# Side-chain changes in a minibinder against a DUF736 family protein

The surface covered by the binder was a stretch of β-strands on a DUF736 family protein, bordered by loops and the amino terminus. The strands presented aromatic, aliphatic and small hydroxyl-bearing side chains, interspersed with charged ones.

Target sequence: MATIGTFTSTESGFTGSIRTLALNVKARIVRVETPSDKGPHFRIYAGSVELGAAWQKRSSESDRDYLSVKLDDPSFPAPIYATLAEVDGEEGLQLIWSRPNRD

Starting sequence of the 84-residue minibinder: SEAEKARLLAEAKEIAAKFKALKKFIKENGPEDSKLRLVAIHLQTLIDFLEDYIENPDELSEAIVEDFRAEYEYLARVVARRMQ

In silico complex, binder last:
């Protein structure tokens, strides 16, 4: 489990950064005005490049809202699945990821 | 082929059940641990995306199933080490 980004809320969504070995960008998570029933609630951008999408979820078990995030780009070997959530002891929202160790 | 899609779908459903069981195990055995709570939240993200593939099985591939299986195996090890 690793934090690969940090974000703060804005009126239009969230703003922050994503930092991995391959991805070191400022990013904006932007609310979709009229999302379809199954479509994303947010789209994620680095500059003009769309990196992915997010869905707002509520966990009855954790009693908190979170975003389920999918990042996908032709340069990625596989999609990145991450969670944007509050973490105790950390300011703002943390983008949490668990890529398997592939030896 | 239709047989390959059926197999991938069955494997995806098995992996989703494993994610759900691991999340339930965390809730029953370590709900106060902050790292395990983060694992449980992230497990729900993986469940949600895998269930979307289960509902749209034409999008499943061997690579996708293997990626989710590897996620489960990794997170199961994280939980096991934390609960030692």

All structures and binding outcomes described here came from a predictive model, and none was measured. The binder's second helix lay across the strands, its third reached the target's terminal segments, and its first met target Glu61. Each candidate was made from, and compared with, the best design so far, called the working design.

1. F49Y added a hydroxyl to binder Phe49, a second-helix residue nestled among target Trp55, Ser68, Val69, Lys70 and Tyr81. Predicted binding was greatly reduced. Tyrosine kept those neighbours and hydrogen-bonded to the backbone of Ser68 and Lys70, but binder Tyr53 lost its bond to Lys70. Accommodating the hydroxyl probably cost more than the new bonds returned.

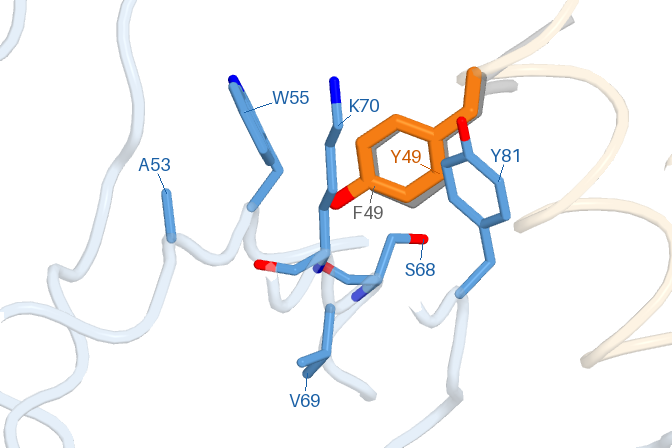
F49Y, with the old side chain in gray, the new in orange, and target residues including Trp55, Lys70 and Tyr81 in blue. In every panel, a dashed line is a polar contact in that particular model; some don't hold up in repeat predictions, and the text doesn't count them.

2. F68Y altered binder Phe68, which rested against target Tyr81 from the third helix. By the model, this candidate was less likely to bind. The ring still met Tyr81, while the bond between binder Tyr53 and target Lys70 disappeared, suggesting that the hydroxyl disturbed its surroundings.

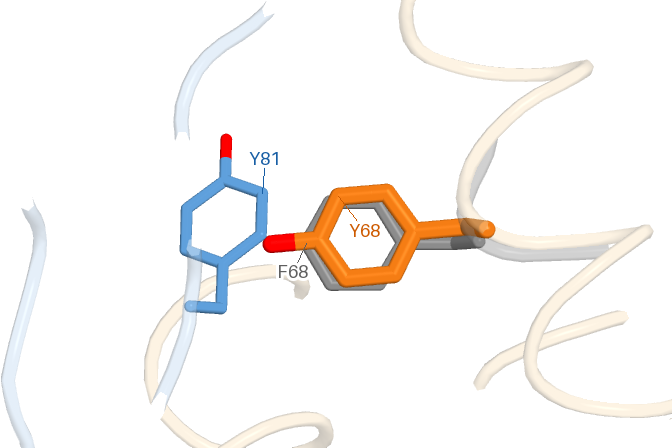
F68Y beside target Tyr81.

3. Y74E replaced binder Tyr74, a third-helix residue that touched target Ser98 and hydrogen-bonded to the backbone of Met1. The change was predicted to boost binding and entered the working design. Glutamate lay against target Arg99 and Pro100, although binder His42 lost its hydrogen bond to Ser98. A flexible acidic side chain may suit this arginine-bearing loop, but no salt bridge appeared.

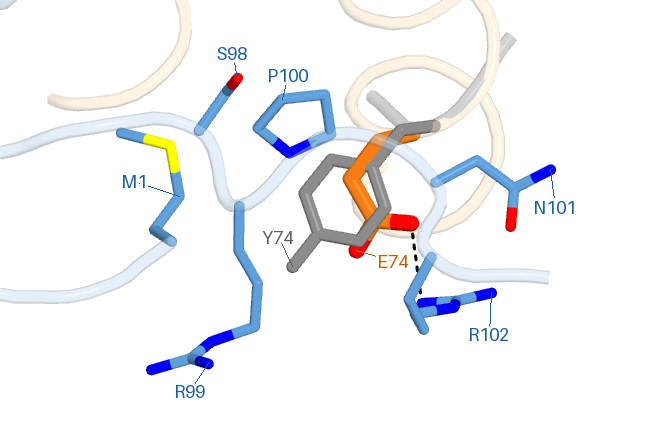
Y74E with target Met1 and the segment from Ser98 to Arg102.

4. E74R and L75Y changed adjacent binder residues: Glu74, beside target Arg99 and Pro100, and Leu75, against target Met1 and Ser98. Together they sharply diminished predicted binding. Arginine retained only Pro100, whereas tyrosine kept both partners and added a bond to the Ser98 backbone. Charge repulsion near Arg99 or crowding by the ring could have been responsible.

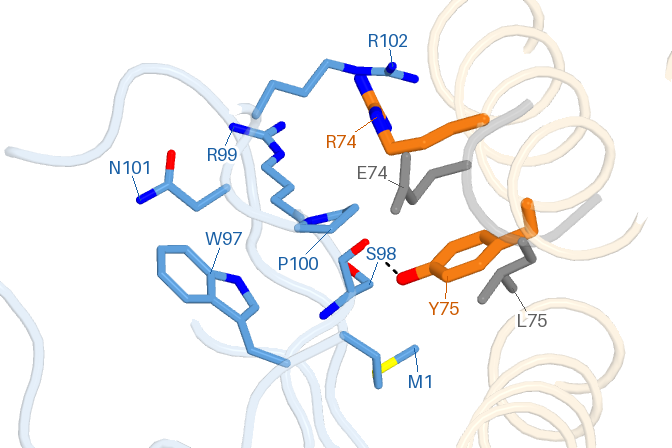
E74R and L75Y with target Met1, Ser98, Arg99 and Pro100.

5. H42L was combined with E74M. Binder His42, on the second helix, contacted target Met1, Ala82 and Ser98 and hydrogen-bonded to Thr83, while binder Glu74 adjoined target Arg99 and Pro100. The model rated the candidate far less likely to bind. Leucine preserved the packing without the hydrogen bond, and methionine shifted to Ser98. Losing either polar group may have mattered.

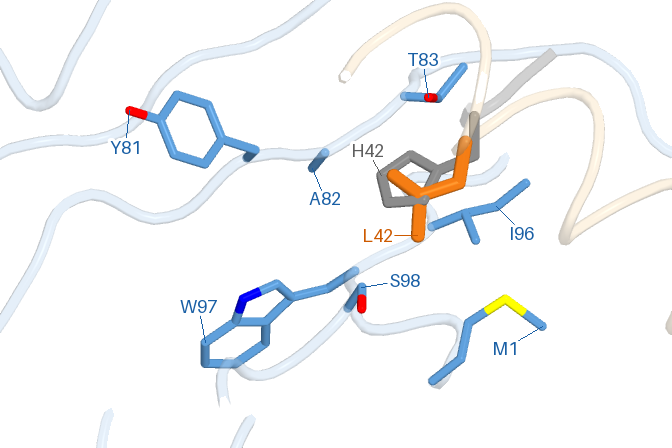
H42L among target Met1, Ala82, Thr83 and Ser98.

6. I41N and F49Q placed amides at binder Ile41, which touched target Ser59 and Tyr66, and binder Phe49, in the site lined by target Trp55 and Tyr81. Predicted binding fell steeply. The binder could not be placed reliably, so new contacts could not be assigned. Removing two hydrophobic contacts at once was a plausible cause.

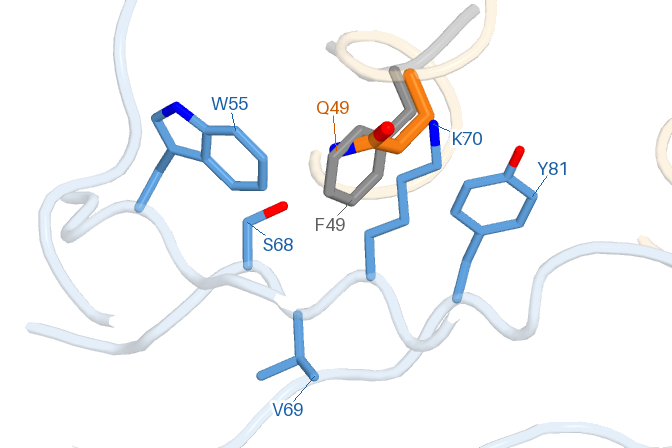
F49Q with target Trp55, Ser68, Val69, Lys70 and Tyr81.

7. V39L enlarged binder Val39, on the second helix next to target Met1, while F68V removed the binder ring facing target Tyr81. The pair was predicted to diminish binding. Leucine still reached Met1, but valine had no stable partner, and binder Leu75 lost its own contact with Met1. Either the rearrangement there or the β-branched valine, a poor helix former, might explain the result.

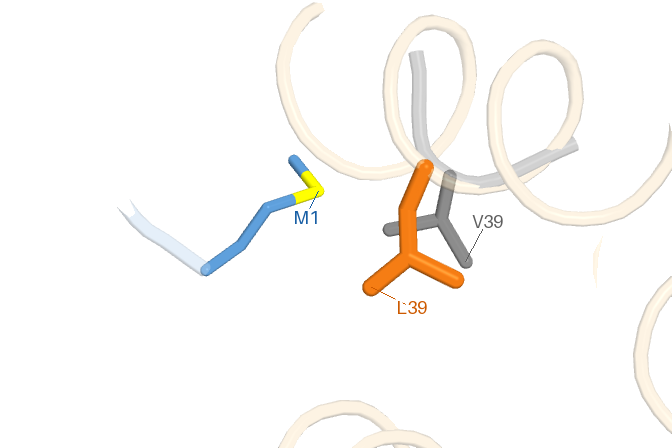
V39L beside target Met1.

8. L75F put an aromatic ring where binder Leu75 met target Met1 and Ser98. Binding became much less likely, by the model. Phenylalanine kept both partners, and other contacts shifted, with binder Leu46 parting from target Tyr81. The contacts did not clearly explain so large a loss, though a ring may fit this spot poorly.

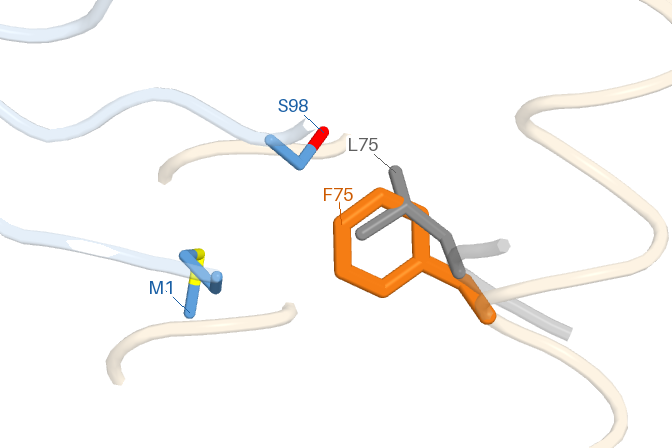
L75F with target Met1 and Ser98.

9. L38M and F49D changed binder Leu38, which sat on target Val87 and Ile96, and binder Phe49, beside target Trp55 and Tyr81. A large reduction in predicted binding followed, and the model found no dependable arrangement of the complex. A carboxylate in the aromatic site seemed the likelier cause, although the two changes were not separated.

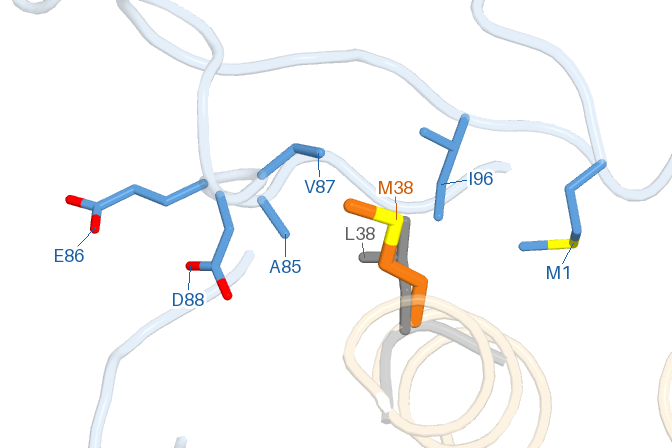
L38M, laid onto the earlier design's pose, near target Val87 and Ile96.

10. F68G removed the side chain with which binder Phe68 touched target Tyr81. Predicted binding was essentially unchanged, and the working design kept phenylalanine. Glycine made no lasting target contact, but binder Tyr53 settled against Tyr81 and binder His42 regained its bond to target Ser98. The ring thus appeared dispensable, perhaps because other contacts compensated.

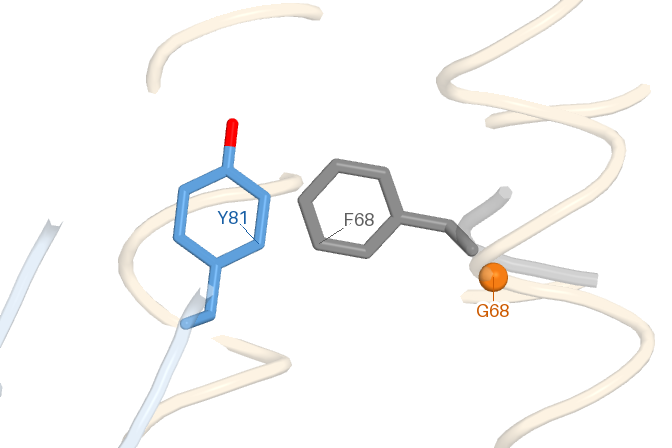
F68G beside target Tyr81.

11. S34K and E71S altered binder Ser34, which grazed target Asp88, and binder Glu71, which hydrogen-bonded to target Ser98. By the model, the candidate was about as likely to bind as before, and it was not adopted. Lysine formed a salt bridge with Asp88, and serine maintained the Ser98 bond. A peripheral ion pair may add little where water competes for both charges.

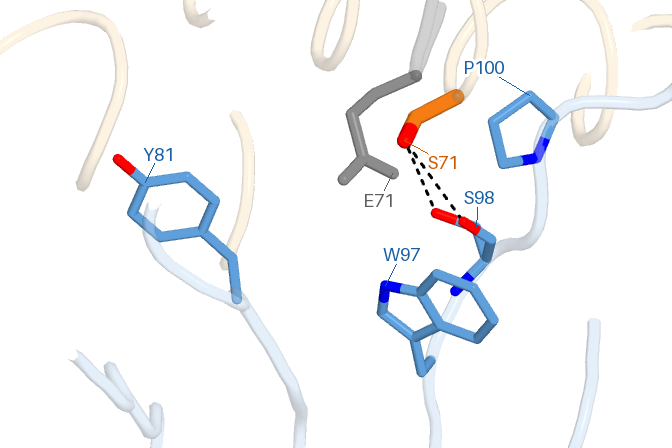
E71S with target Tyr81, Trp97, Ser98 and Pro100.

12. F49L substituted a smaller hydrophobic side chain for binder Phe49, whose ring spanned target Trp55, Ser68, Val69, Lys70 and Tyr81. This was predicted to diminish binding greatly. No trustworthy placement of the binder emerged. Hydrophobicity alone therefore seemed insufficient, and the ring's size and flatness probably mattered.

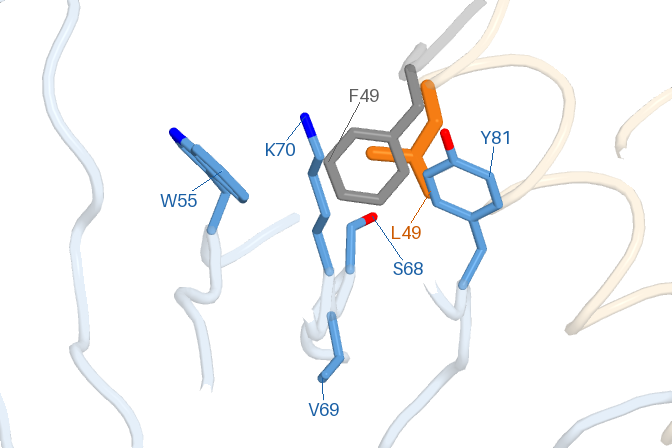
F49L with target Trp55, Val69, Lys70 and Tyr81.

13. R37L and D48S removed two charges from the binder's second helix, where Arg37 formed a salt bridge with target Asp88 and Asp48 formed another with target Lys57. Predicted binding was improved, and both changes joined the working design. Leucine only brushed target Glu61, while serine hydrogen-bonded to Lys57. These contacts did not account for the gain, and neither change could be credited alone, although neutral side chains may cost less to desolvate.

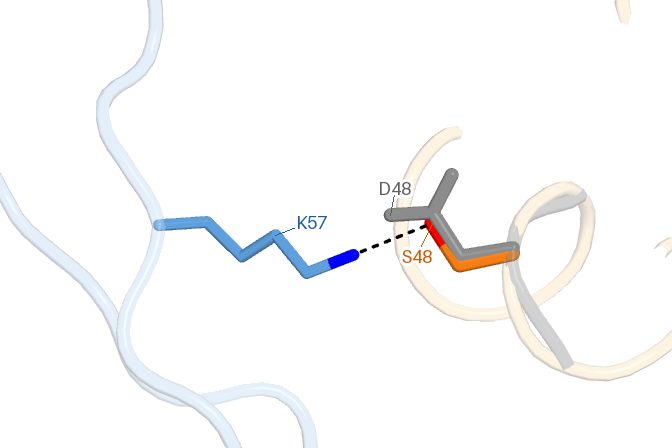
D48S beside target Lys57.

14. E74D shortened binder Glu74, which now leaned on target Pro100. The change reduced predicted binding. Aspartate left Pro100 and hydrogen-bonded to the backbone of target Met1, as the original tyrosine had, and binder Glu55 lost its salt bridge to target Lys38. Since the charge was conserved, glutamate's reach or its greater helix propensity probably counted.

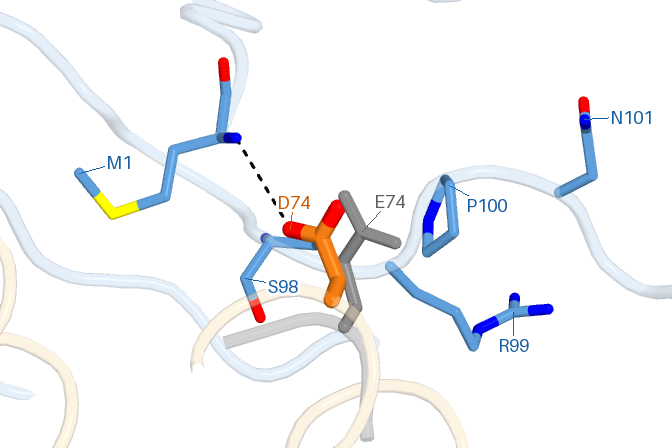
E74D with target Met1, Ser98, Arg99 and Pro100.

15. F49E introduced an acid at binder Phe49, which contacted target Trp55, Tyr81 and the strand from Ser68 to Lys70. The candidate was far less likely to bind, according to the model. Glutamate touched only Tyr81 and made no salt bridge with Lys70, so the site probably lost its packing without electrostatic compensation.

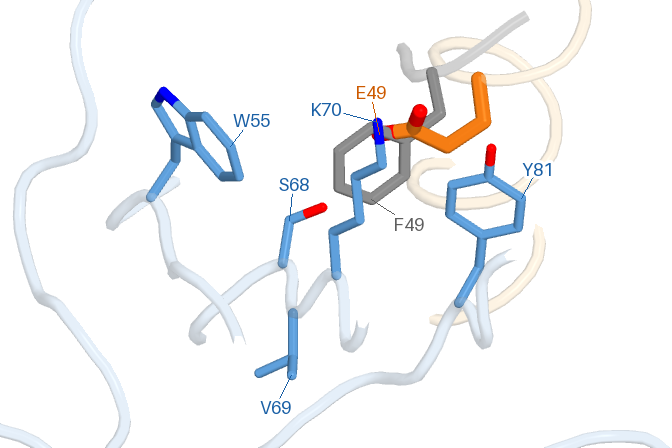
F49E with target Trp55, Ser68, Lys70 and Tyr81.

16. F49V and F68M replaced two binder rings that shared target Tyr81, with Phe49 also reaching target Trp55 and Ser68 through Lys70. Predicted binding was strongly reduced. Both new residues contacted only Tyr81, and binder Thr45 lost its hydrogen bond to target Ser68. Valine was probably too short for the site, though methionine may also have contributed.

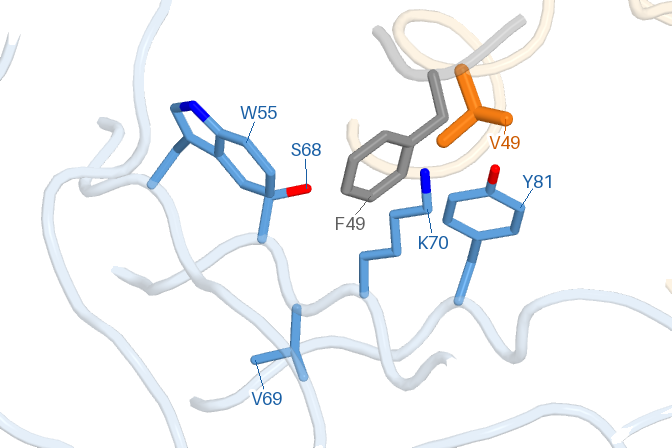
F49V with target Trp55, Ser68, Val69 and Tyr81.

The best design overall was candidate 13, which carried R37L, D48S and Y74E. Its interface was modelled with confidence, and its predicted binding was improved over the start.

Final sequence: SEAEKARLLAEAKEIAAKFKALKKFIKENGPEDSKLLLVAIHLQTLISFLEDYIENPDELSEAIVEDFRAEYEELARVVARRMQ

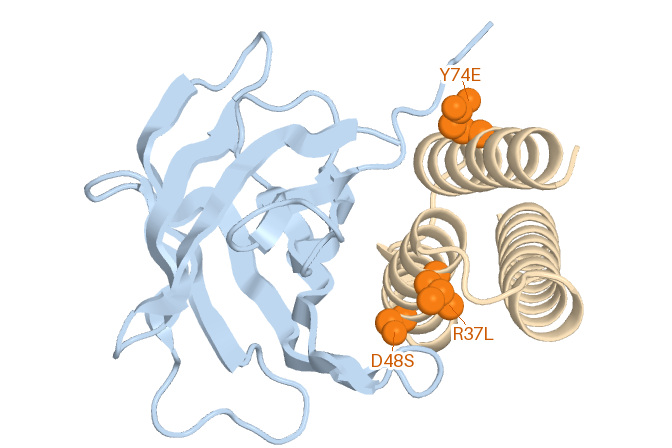
The final complex, with the target in pale blue, the binder in pale orange, and the side chains changed by R37L, D48S and Y74E as orange spheres.

The predictions favored, above all, phenylalanine at binder position 49, set among target Trp55, Val69, Lys70 and Tyr81. Every candidate that replaced it fared much worse, even with tyrosine or leucine. Along the same helix, the preferred design used His42 and Thr45 to hydrogen-bond to target Thr83, Tyr53 to bond to target Tyr81, and aliphatic Leu38, Val39 and Ile41 for packing, although none of these was tested alone.

On the binder's third helix, the model preferred glutamate to tyrosine or aspartate at position 74, beside target Pro100, and leucine to an aromatic ring at 75, beside target Met1. Position 68 tolerated the loss of its ring but not an added hydroxyl. Leucine at 37 and serine at 48 were favored as a pair over the charged originals. The predictions therefore argued against polar or smaller residues at 49, extra bulk at 75, and any assumption that another salt bridge or hydrogen bond would by itself improve a design.